Worked Problems on a Nanobody against a DUF3783 Domain-Containing Protein

The target is a DUF3783 domain-containing protein from Butyricicoccus; the sequence shown may be one domain of it. The binder is a nanobody, and each chain is numbered sequentially from its first residue.

Target sequence: MQVFLFHVPLKTEKQVAQLLRPYGISVRTISREQYTVPLGVLLGLRKAGRMLPSLGLEFAEPMLLMHGLPDDMVDAVLAQLKAAKISIDLKAITTPTNLEWNAMQMYAELRREREKFFANRK
Starting nanobody sequence: DVQLQESGGGSVQAGGSLTLSCTASGLIFSVYKMGWYRQAPGKERELIATIRFSGKTNYKDSVQGRFIITRDNTGDNTKSTVTLQMNRLKPEDTAVYYCNTQTLFSGRQTWGQGTRVTVSS

Folding the sequences together gives this model.
Amino acid sequence: MQVFLFHVPLKTEKQVAQLLRPYGISVRTISREQYTVPLGVLLGLRKAGRMLPSLGLEFAEPMLLMHGLPDDMVDAVLAQLKAAKISIDLKAITTPTNLEWNAMQMYAELRREREKFFANRK
Amino acid sequence: DVQLQESGGGSVQAGGSLTLSCTASGLIFSVYKMGWYRQAPGKERELIATIRFSGKTNYKDSVQGRFIITRDNTGDNTKSTVTLQMNRLKPEDTAVYYCNTQTLFSGRQTWGQGTRVTVSS
């Protein structure tokens, strides 16, 4: 059970790690230098192949990914973030398909989905 | 855009079976929970079954054992299909059935247009 954080302050990373430690959930911040590494490689699920160079670009907002969490652990993460008033709007669960993606692709897709969701609510 | 397409409604005699289907497109990564609600004439809309991305299900007591919700996330990440198999239907199951999704980024919900189910005695 792992949580990846992107573009969060060190203080926030430590706070999330403390909140999730009792659940056996490991928390790790992925630096912008690794944003072109496929998510499956970052998780140690596959070997690094030919890698794209890092662009060094930071996200405009934080992102959170959940890997290998059962439903009750997903609920616990969401409840802990809400109780601690930690706002991370971009959240996803890893899938076999998106493990092929890197963090830049995931970030762009989550922002696109959010835009589509708000357009439908009008 | 997030689109919910419902199908499979109709009329059936008591004791019969129907299968409802709902396909959500456009929001695979953020969809956390899908489910079915129903609204009988003059009644409030009620939750009857949910299924999470993991496949974990929950049922309202009145449908437990008769209704089976399943979720197919196979294929690419552009569609998620949820099926509600309704068995041993009773006249009190007559309602408009709505597909619903709930996202990770705020718990926001999207609703289908509804499909009518009529169970005659």

The site combines helices, strands and loops of the target. Its helices offer acidic residues (D71, D75, E109, E113), basic ones (R114, K116) and greasy or aromatic ones (V74, L78, M106, L110, F117, F118). Strand residues M66, K91, A92 and I93 and loop residues D89, L90, T95 and W101 complete it. The mutations fall in the nanobody's three binding loops, CDR1, CDR2 and CDR3.

All structures and outcomes here are computed, not measured: each effect comes from comparing how a structure prediction model rates the interface of a mutant and of its parent. A mutant becomes the new parent sequence only when the calculation favors it.

1. Q: The first mutant is R52N + L104G. R52N replaces a charged CDR2 side chain with a shorter, neutral one, and L104G removes a greasy CDR3 side chain. What is the effect?
A: The mutant is disfavored by the calculation, so the starting design remains the parent sequence. Neither parent nor mutant has a reliably placed interface, so no contacts can explain the result, and the two mutations cannot be judged separately.

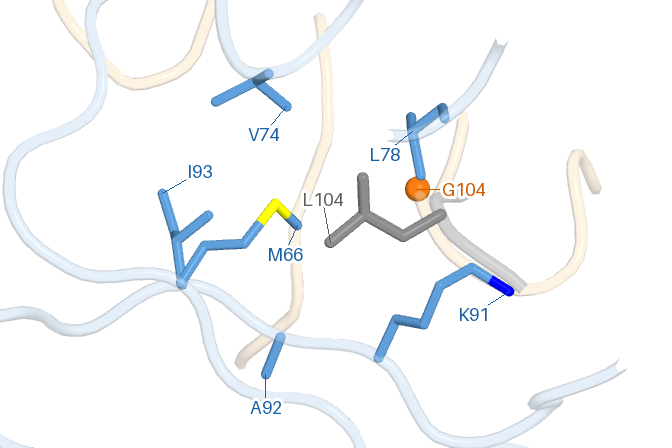
Close-up of L104G near target residues M66, V74, L78, K91, A92 and I93, with the old side chain gray, the new one orange and the target's residues blue. Only one of the repeated predictions is pictured each time, with dashes for its possible hydrogen bonds; the text follows the consensus of the predictions, so the two can differ.

2. Q: Next is K56R + F105L. K56R keeps a positive charge in CDR2, while F105L exchanges an aromatic CDR3 side chain for a smaller greasy one. Does binding change?
A: Predicted affinity is much higher, and this mutant becomes the parent sequence. The old contacts cannot be read reliably, but the new ones can: R56 lies against the target's D71, and L105 packs against L90, E113 and R114. Opposite charges plausibly suit R56 and D71. The gain belongs to the pair, since neither mutation is tested alone.

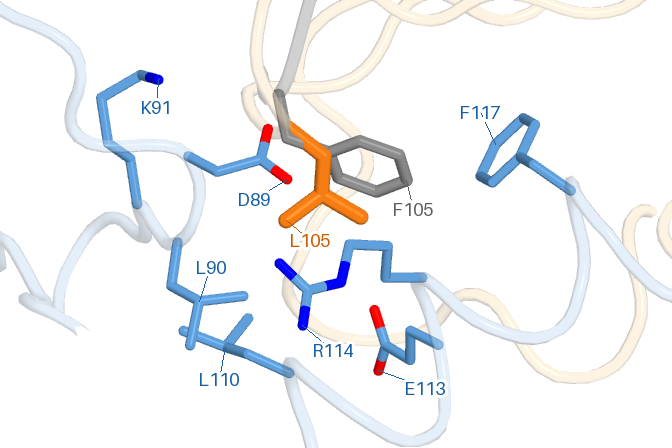
Close-up of F105L with target residues D89, L90, K91, L110, E113, R114 and F117.

3. Q: L104F puts a larger, aromatic side chain in CDR3. How does it compare with leucine?
A: On this parent sequence, L104F is predicted to impair binding, and it is not kept. L104 packs on the target's M66, L78, K91, A92 and I93, and its backbone hydrogen-bonds to K91. F104 keeps all of this and adds V74. Elsewhere, the side chain of R52 loses its hydrogen bond to the backbone of D71. Perhaps the extra bulk costs more around it than it gains.

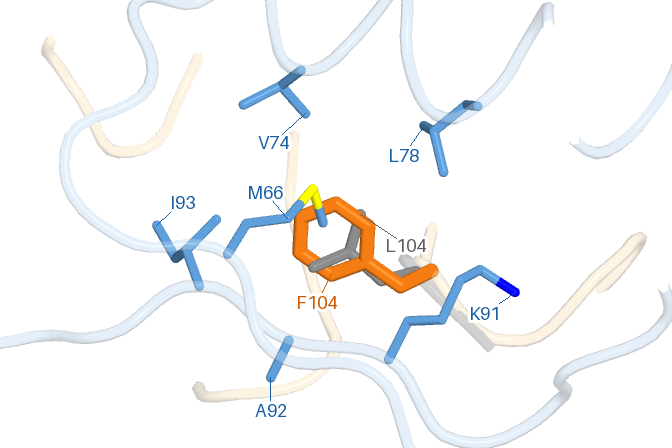
Close-up of L104F with target residues M66, V74, L78, K91, A92 and I93.

4. Q: R56E reverses the charge of a CDR2 side chain. What follows?
A: The mutant is less likely to bind, by the model, and the parent sequence stands. R56 packs on the target's D71, whereas E56 places a second negative charge near it. Repulsion between like charges is a likely reason. R108, in CDR3, also loses its packing on R114.

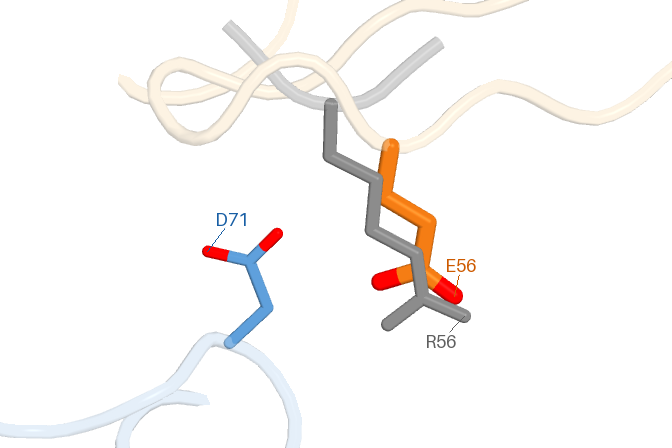
Close-up of R56E with target residue D71.

5. Q: F29T + L104F pairs a CDR1 change, from a large aromatic residue to a small polar one, with the CDR3 change already seen alone. What does the pair do?
A: Predicted affinity increases, and the double mutant is the new parent sequence. F29 packs on the target's N98, W101, M106 and E109; T29 packs on M106 and L110 instead. Its backbone keeps a hydrogen bond to E113, and its side chain adds another, which may help. F104 again keeps the contacts of L104 and adds V74. Because L104F alone is disfavored, the gain depends on F29T being present, though F29T is not tested by itself.

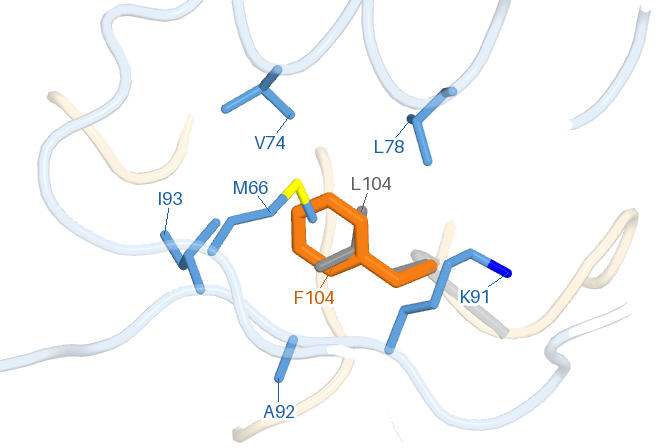
Close-up of L104F with target residues M66, V74, L78, K91, A92 and I93.

6. Q: T29F + Q109E restores the aromatic residue in CDR1 and gives CDR3 a negative charge. What is the result?
A: The calculation strongly disfavors this mutant, so it is dropped. T29 packs on the target's M106 and L110 and hydrogen-bonds to E113 through both backbone and side chain. F29 packs on N98 and W101 instead and loses those hydrogen bonds; phenylalanine has no polar side-chain group to replace threonine's. The whole binder also shifts, and R52 loses its salt bridge with D71. Residue 109 only grazes F117 before and after, but its share of the loss is not isolated.

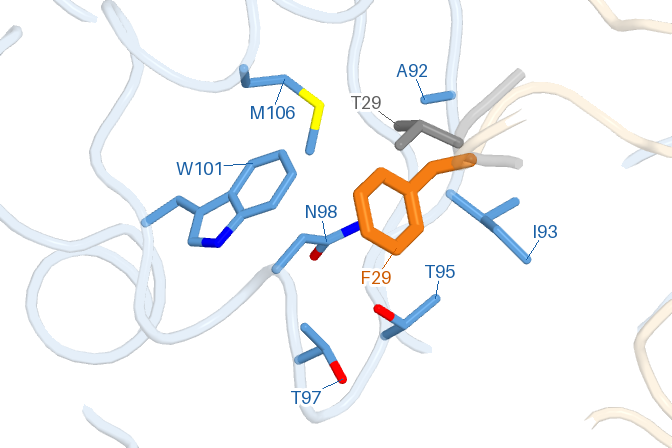
Close-up of T29F with target residues A92, I93, T95, T97, N98, W101 and M106.

7. Q: R52T + S106G trades a long charged CDR2 side chain for a short polar one and strips a small polar side chain from CDR3. Is this better?
A: Predicted affinity is lower, and the parent sequence is unchanged. R52 forms salt bridges with the target's D71 and D75 and hydrogen-bonds to the backbone of D71. T52 still packs on and hydrogen-bonds to D71, but it carries no charge, a plausible cost beside two acids. S106 gives up its side-chain hydrogen bonds to D89 and K91, while the backbone of G106 still bonds to D89. New contacts from G26 to K116 and from L105 to E113 do not rescue the pair.

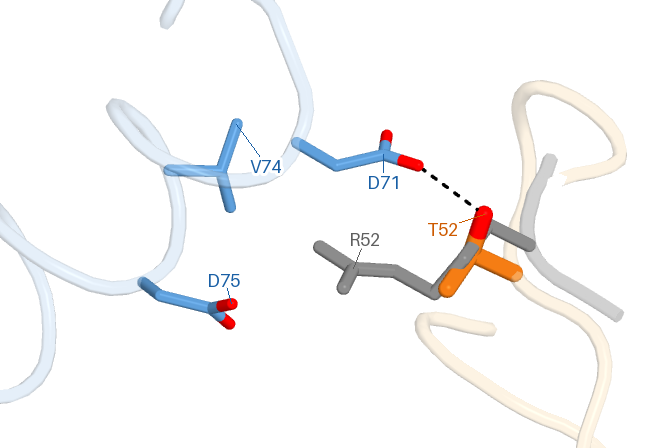
Close-up of R52T with target residues D71, V74 and D75.

8. Q: Y32F + R108W removes a hydroxyl group from CDR1 and replaces a CDR3 charge with a large aromatic ring. How does the mutant fare?
A: It is disfavored by the calculation and not carried forward. Y32 packs on the target's V74 and L78 and hydrogen-bonds to D75; F32 keeps only L78. R108 has a salt bridge with D89 and packs on F117 and R114, despite sharing the latter's charge. W108 packs on F117, F118 and R121 but cannot form the salt bridge. Lost polar contacts may outweigh the added aromatic packing, though the shares are unknown.

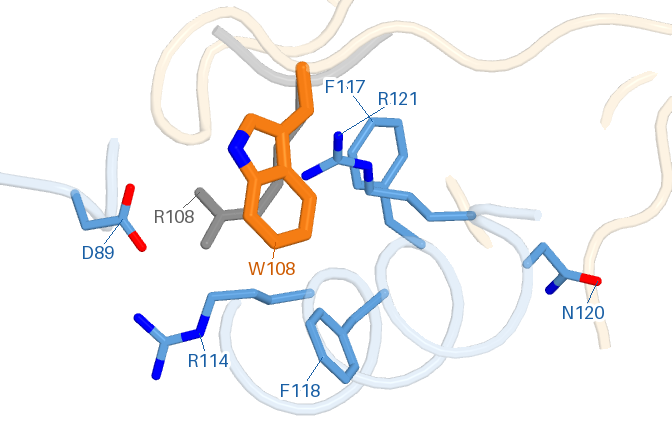
Close-up of R108W with target residues D89, R114, F117, F118, N120 and R121.

9. Q: L27I + S106T makes two modest changes, one greasy residue for another in CDR1 and a slightly larger polar residue in CDR3. Do they matter?
A: Together they are predicted to impair binding badly, and the parent sequence stays. I27 packs on the target's E113 and F117 just as L27 does. At 106, serine's hydrogen bonds to D89 and K91 give way to slight contact, perhaps because threonine is bulkier. R108 also loses its salt bridge with D89 and its packing on R114, and R52 its bond to the backbone of D71. The contacts point towards S106T without proving it.

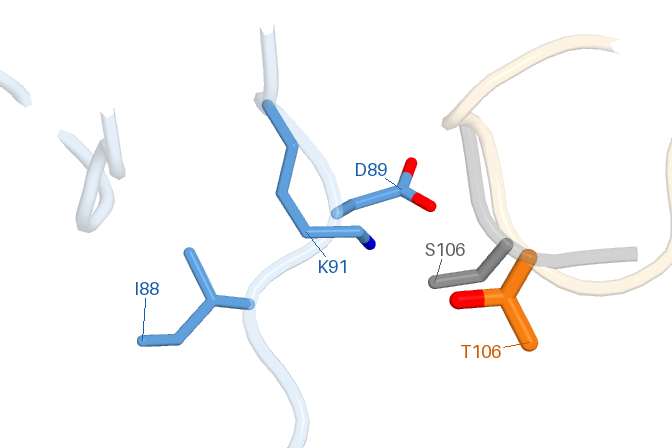
Close-up of S106T with target residues I88, D89 and K91.

10. Q: Y32W, tested alone, puts a larger aromatic side chain in CDR1. What changes?
A: Predicted affinity is essentially unchanged, so the mutation is not adopted. Y32 packs on the target's V74 and L78 and hydrogen-bonds to D75, while W32 packs on D71 and V74. L27 gains packing on K116, but R52 loses its salt bridge with D71. The losses look larger than the gains, so the contacts do not fully explain the even result.

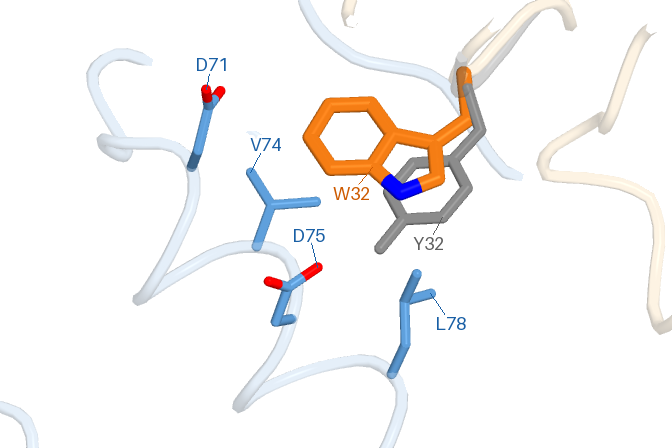
Close-up of Y32W with target residues D71, V74, D75 and L78.

11. Q: R108W + Q109R moves the positive charge one place along CDR3 and puts an aromatic ring where it was. Does that work?
A: The mutant is less likely to bind, by the model, and is set aside. W108 packs on the target's F118 and R121, but the salt bridge of R108 with D89 and its packing on R114 and F117 are gone. R109 finds no steady partner on the target. Losing the charge opposite D89 is a likely cost, though Q109R may contribute.

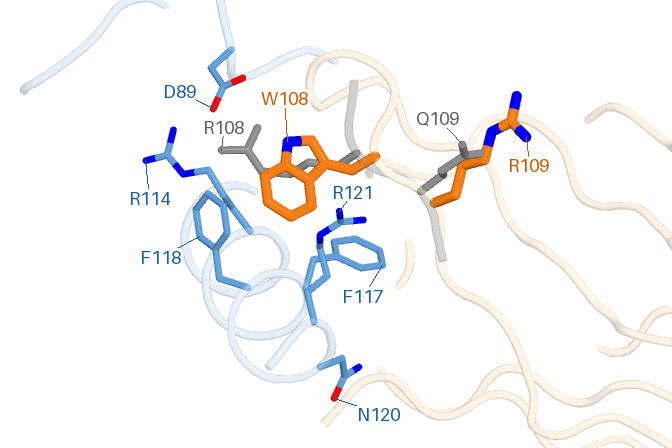
Close-up of R108W + Q109R with target residues D89, R114, F117, F118, N120 and R121.

12. Q: R108D, a single mutation, reverses the charge at that CDR3 position. What is the consequence?
A: Predicted affinity falls sharply, and the parent sequence remains. R108's salt bridge with the target's D89 and its packing on R114 and F117 disappear, and D108 has no steady contact. An acid would be repelled by D89, which probably matters. The effects spread: Y32 loses its bond to D75, R52 its bond to the backbone of D71, and L105 its packing on L90, though L105 gains F117.

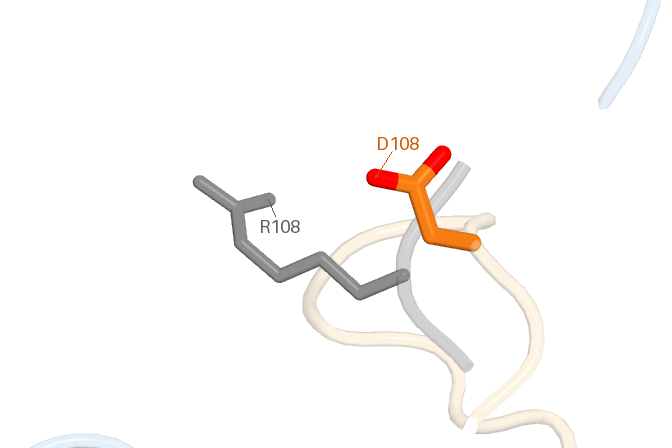
Close-up of R108D, with the old binder laid onto the new pose; no target residue is close enough to be drawn.

13. Q: S106G, seen earlier beside R52T, is now tested alone in CDR3. What does it do?
A: It is favored by the calculation and becomes the parent sequence. The side-chain hydrogen bonds of S106 to the target's D89 and K91 are lost, but the backbone of G106 holds D89, now also through a backbone-to-backbone bond. L105 gains packing on L110 and E113. Glycine's small size may let the loop settle better. Since S106G helps alone, the earlier loss points to R52T.

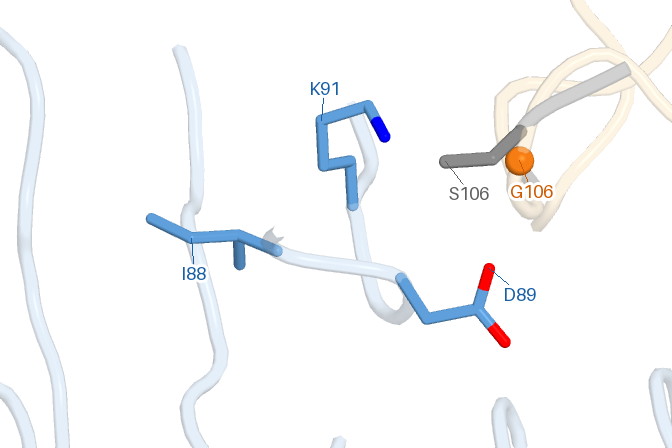
Close-up of S106G with target residues I88, D89 and K91.

14. Q: G26Y + Q109V adds a large aromatic side chain to CDR1 and a greasy one to CDR3. Is the extra surface useful?
A: The pair is predicted to impair binding, so the parent sequence is kept. G26 lightly touches the target's E113 and K116, and Y26 packs on K116; Q109 grazes F117, and V109 packs on it. Yet L105 loses L110, and G106 loses its backbone-to-backbone bond with D89. New packing may come at the expense of better contacts, but neither mutation is isolated.

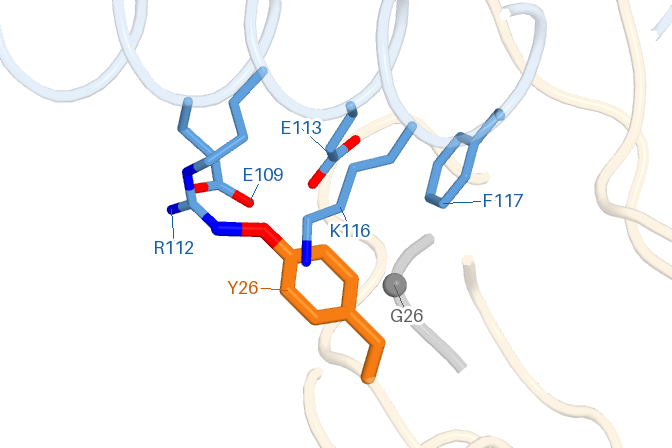
Close-up of G26Y with target residues E109, R112, E113, K116 and F117.

15. Q: Y32I + F104I replaces aromatic residues in CDR1 and CDR3 with branched, greasy ones. What happens?
A: The mutant is strongly disfavored by the calculation, and the parent sequence stands. Y32 packs on the target's V74 and L78 and bonds to D75; F104 packs on M66, V74, L78, K91, A92 and I93, with a backbone bond to K91. The mutant has no reliable placement, so its contacts cannot be compared. Losing both rings at once may be too much, but the blame cannot be divided.

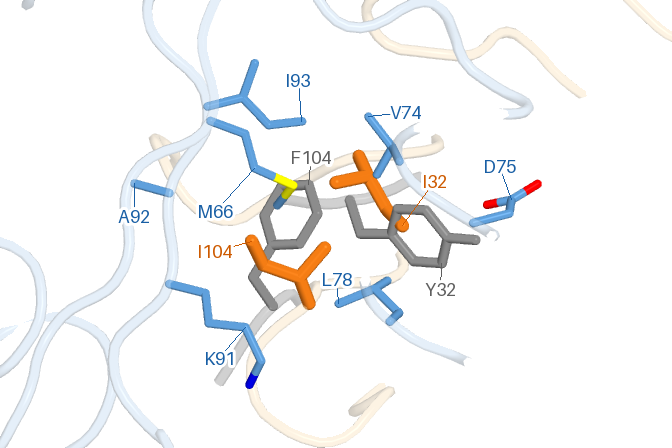
Close-up of Y32I + F104I with target residues M66, V74, D75, L78, K91, A92 and I93.

The overall best is the S106G mutant, which carries F29T, K56R, L104F, F105L and S106G relative to the start. It is predicted to bind far better than the starting design; whether it binds in reality is unknown.

Final nanobody sequence: DVQLQESGGGSVQAGGSLTLSCTASGLITSVYKMGWYRQAPGKERELIATIRFSGRTNYKDSVQGRFIITRDNTGDNTKSTVTLQMNRLKPEDTAVYYCNTQTFLGGRQTWGQGTRVTVSS

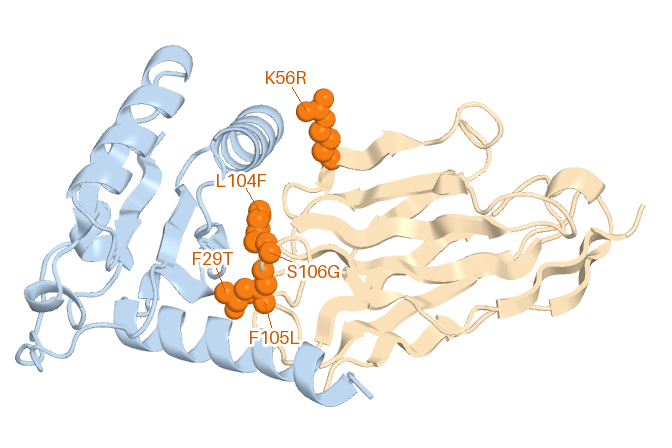
The whole final complex, with the target pale blue, the binder pale orange and the side chains that differ from the start shown as orange spheres.

What does this target want from a binder? The predictions favor positive charge in CDR2 facing the acidic D71 and D75: arginine at 56, where glutamate is worse, and probably arginine at 52. In CDR3, they favor arginine at 108, opposite D89; aspartate is far worse, and tryptophan loses in both pairs that include it. Position 104 needs a large greasy side chain for the pocket around L78 and I93, with phenylalanine favored only alongside T29. Leucine at 105 packs well among L90, L110, E113 and R114, and glycine at 106 beats serine, while threonine there is suspect. In CDR1, a small polar threonine at 29 appears to suit E113, and an aromatic residue at 32 seems wise, with tyrosine and tryptophan about equal. Avoid acids near D71 and D89, and do not assume that extra bulk at the rim, as at 26 or 109, will pay for contacts lost elsewhere.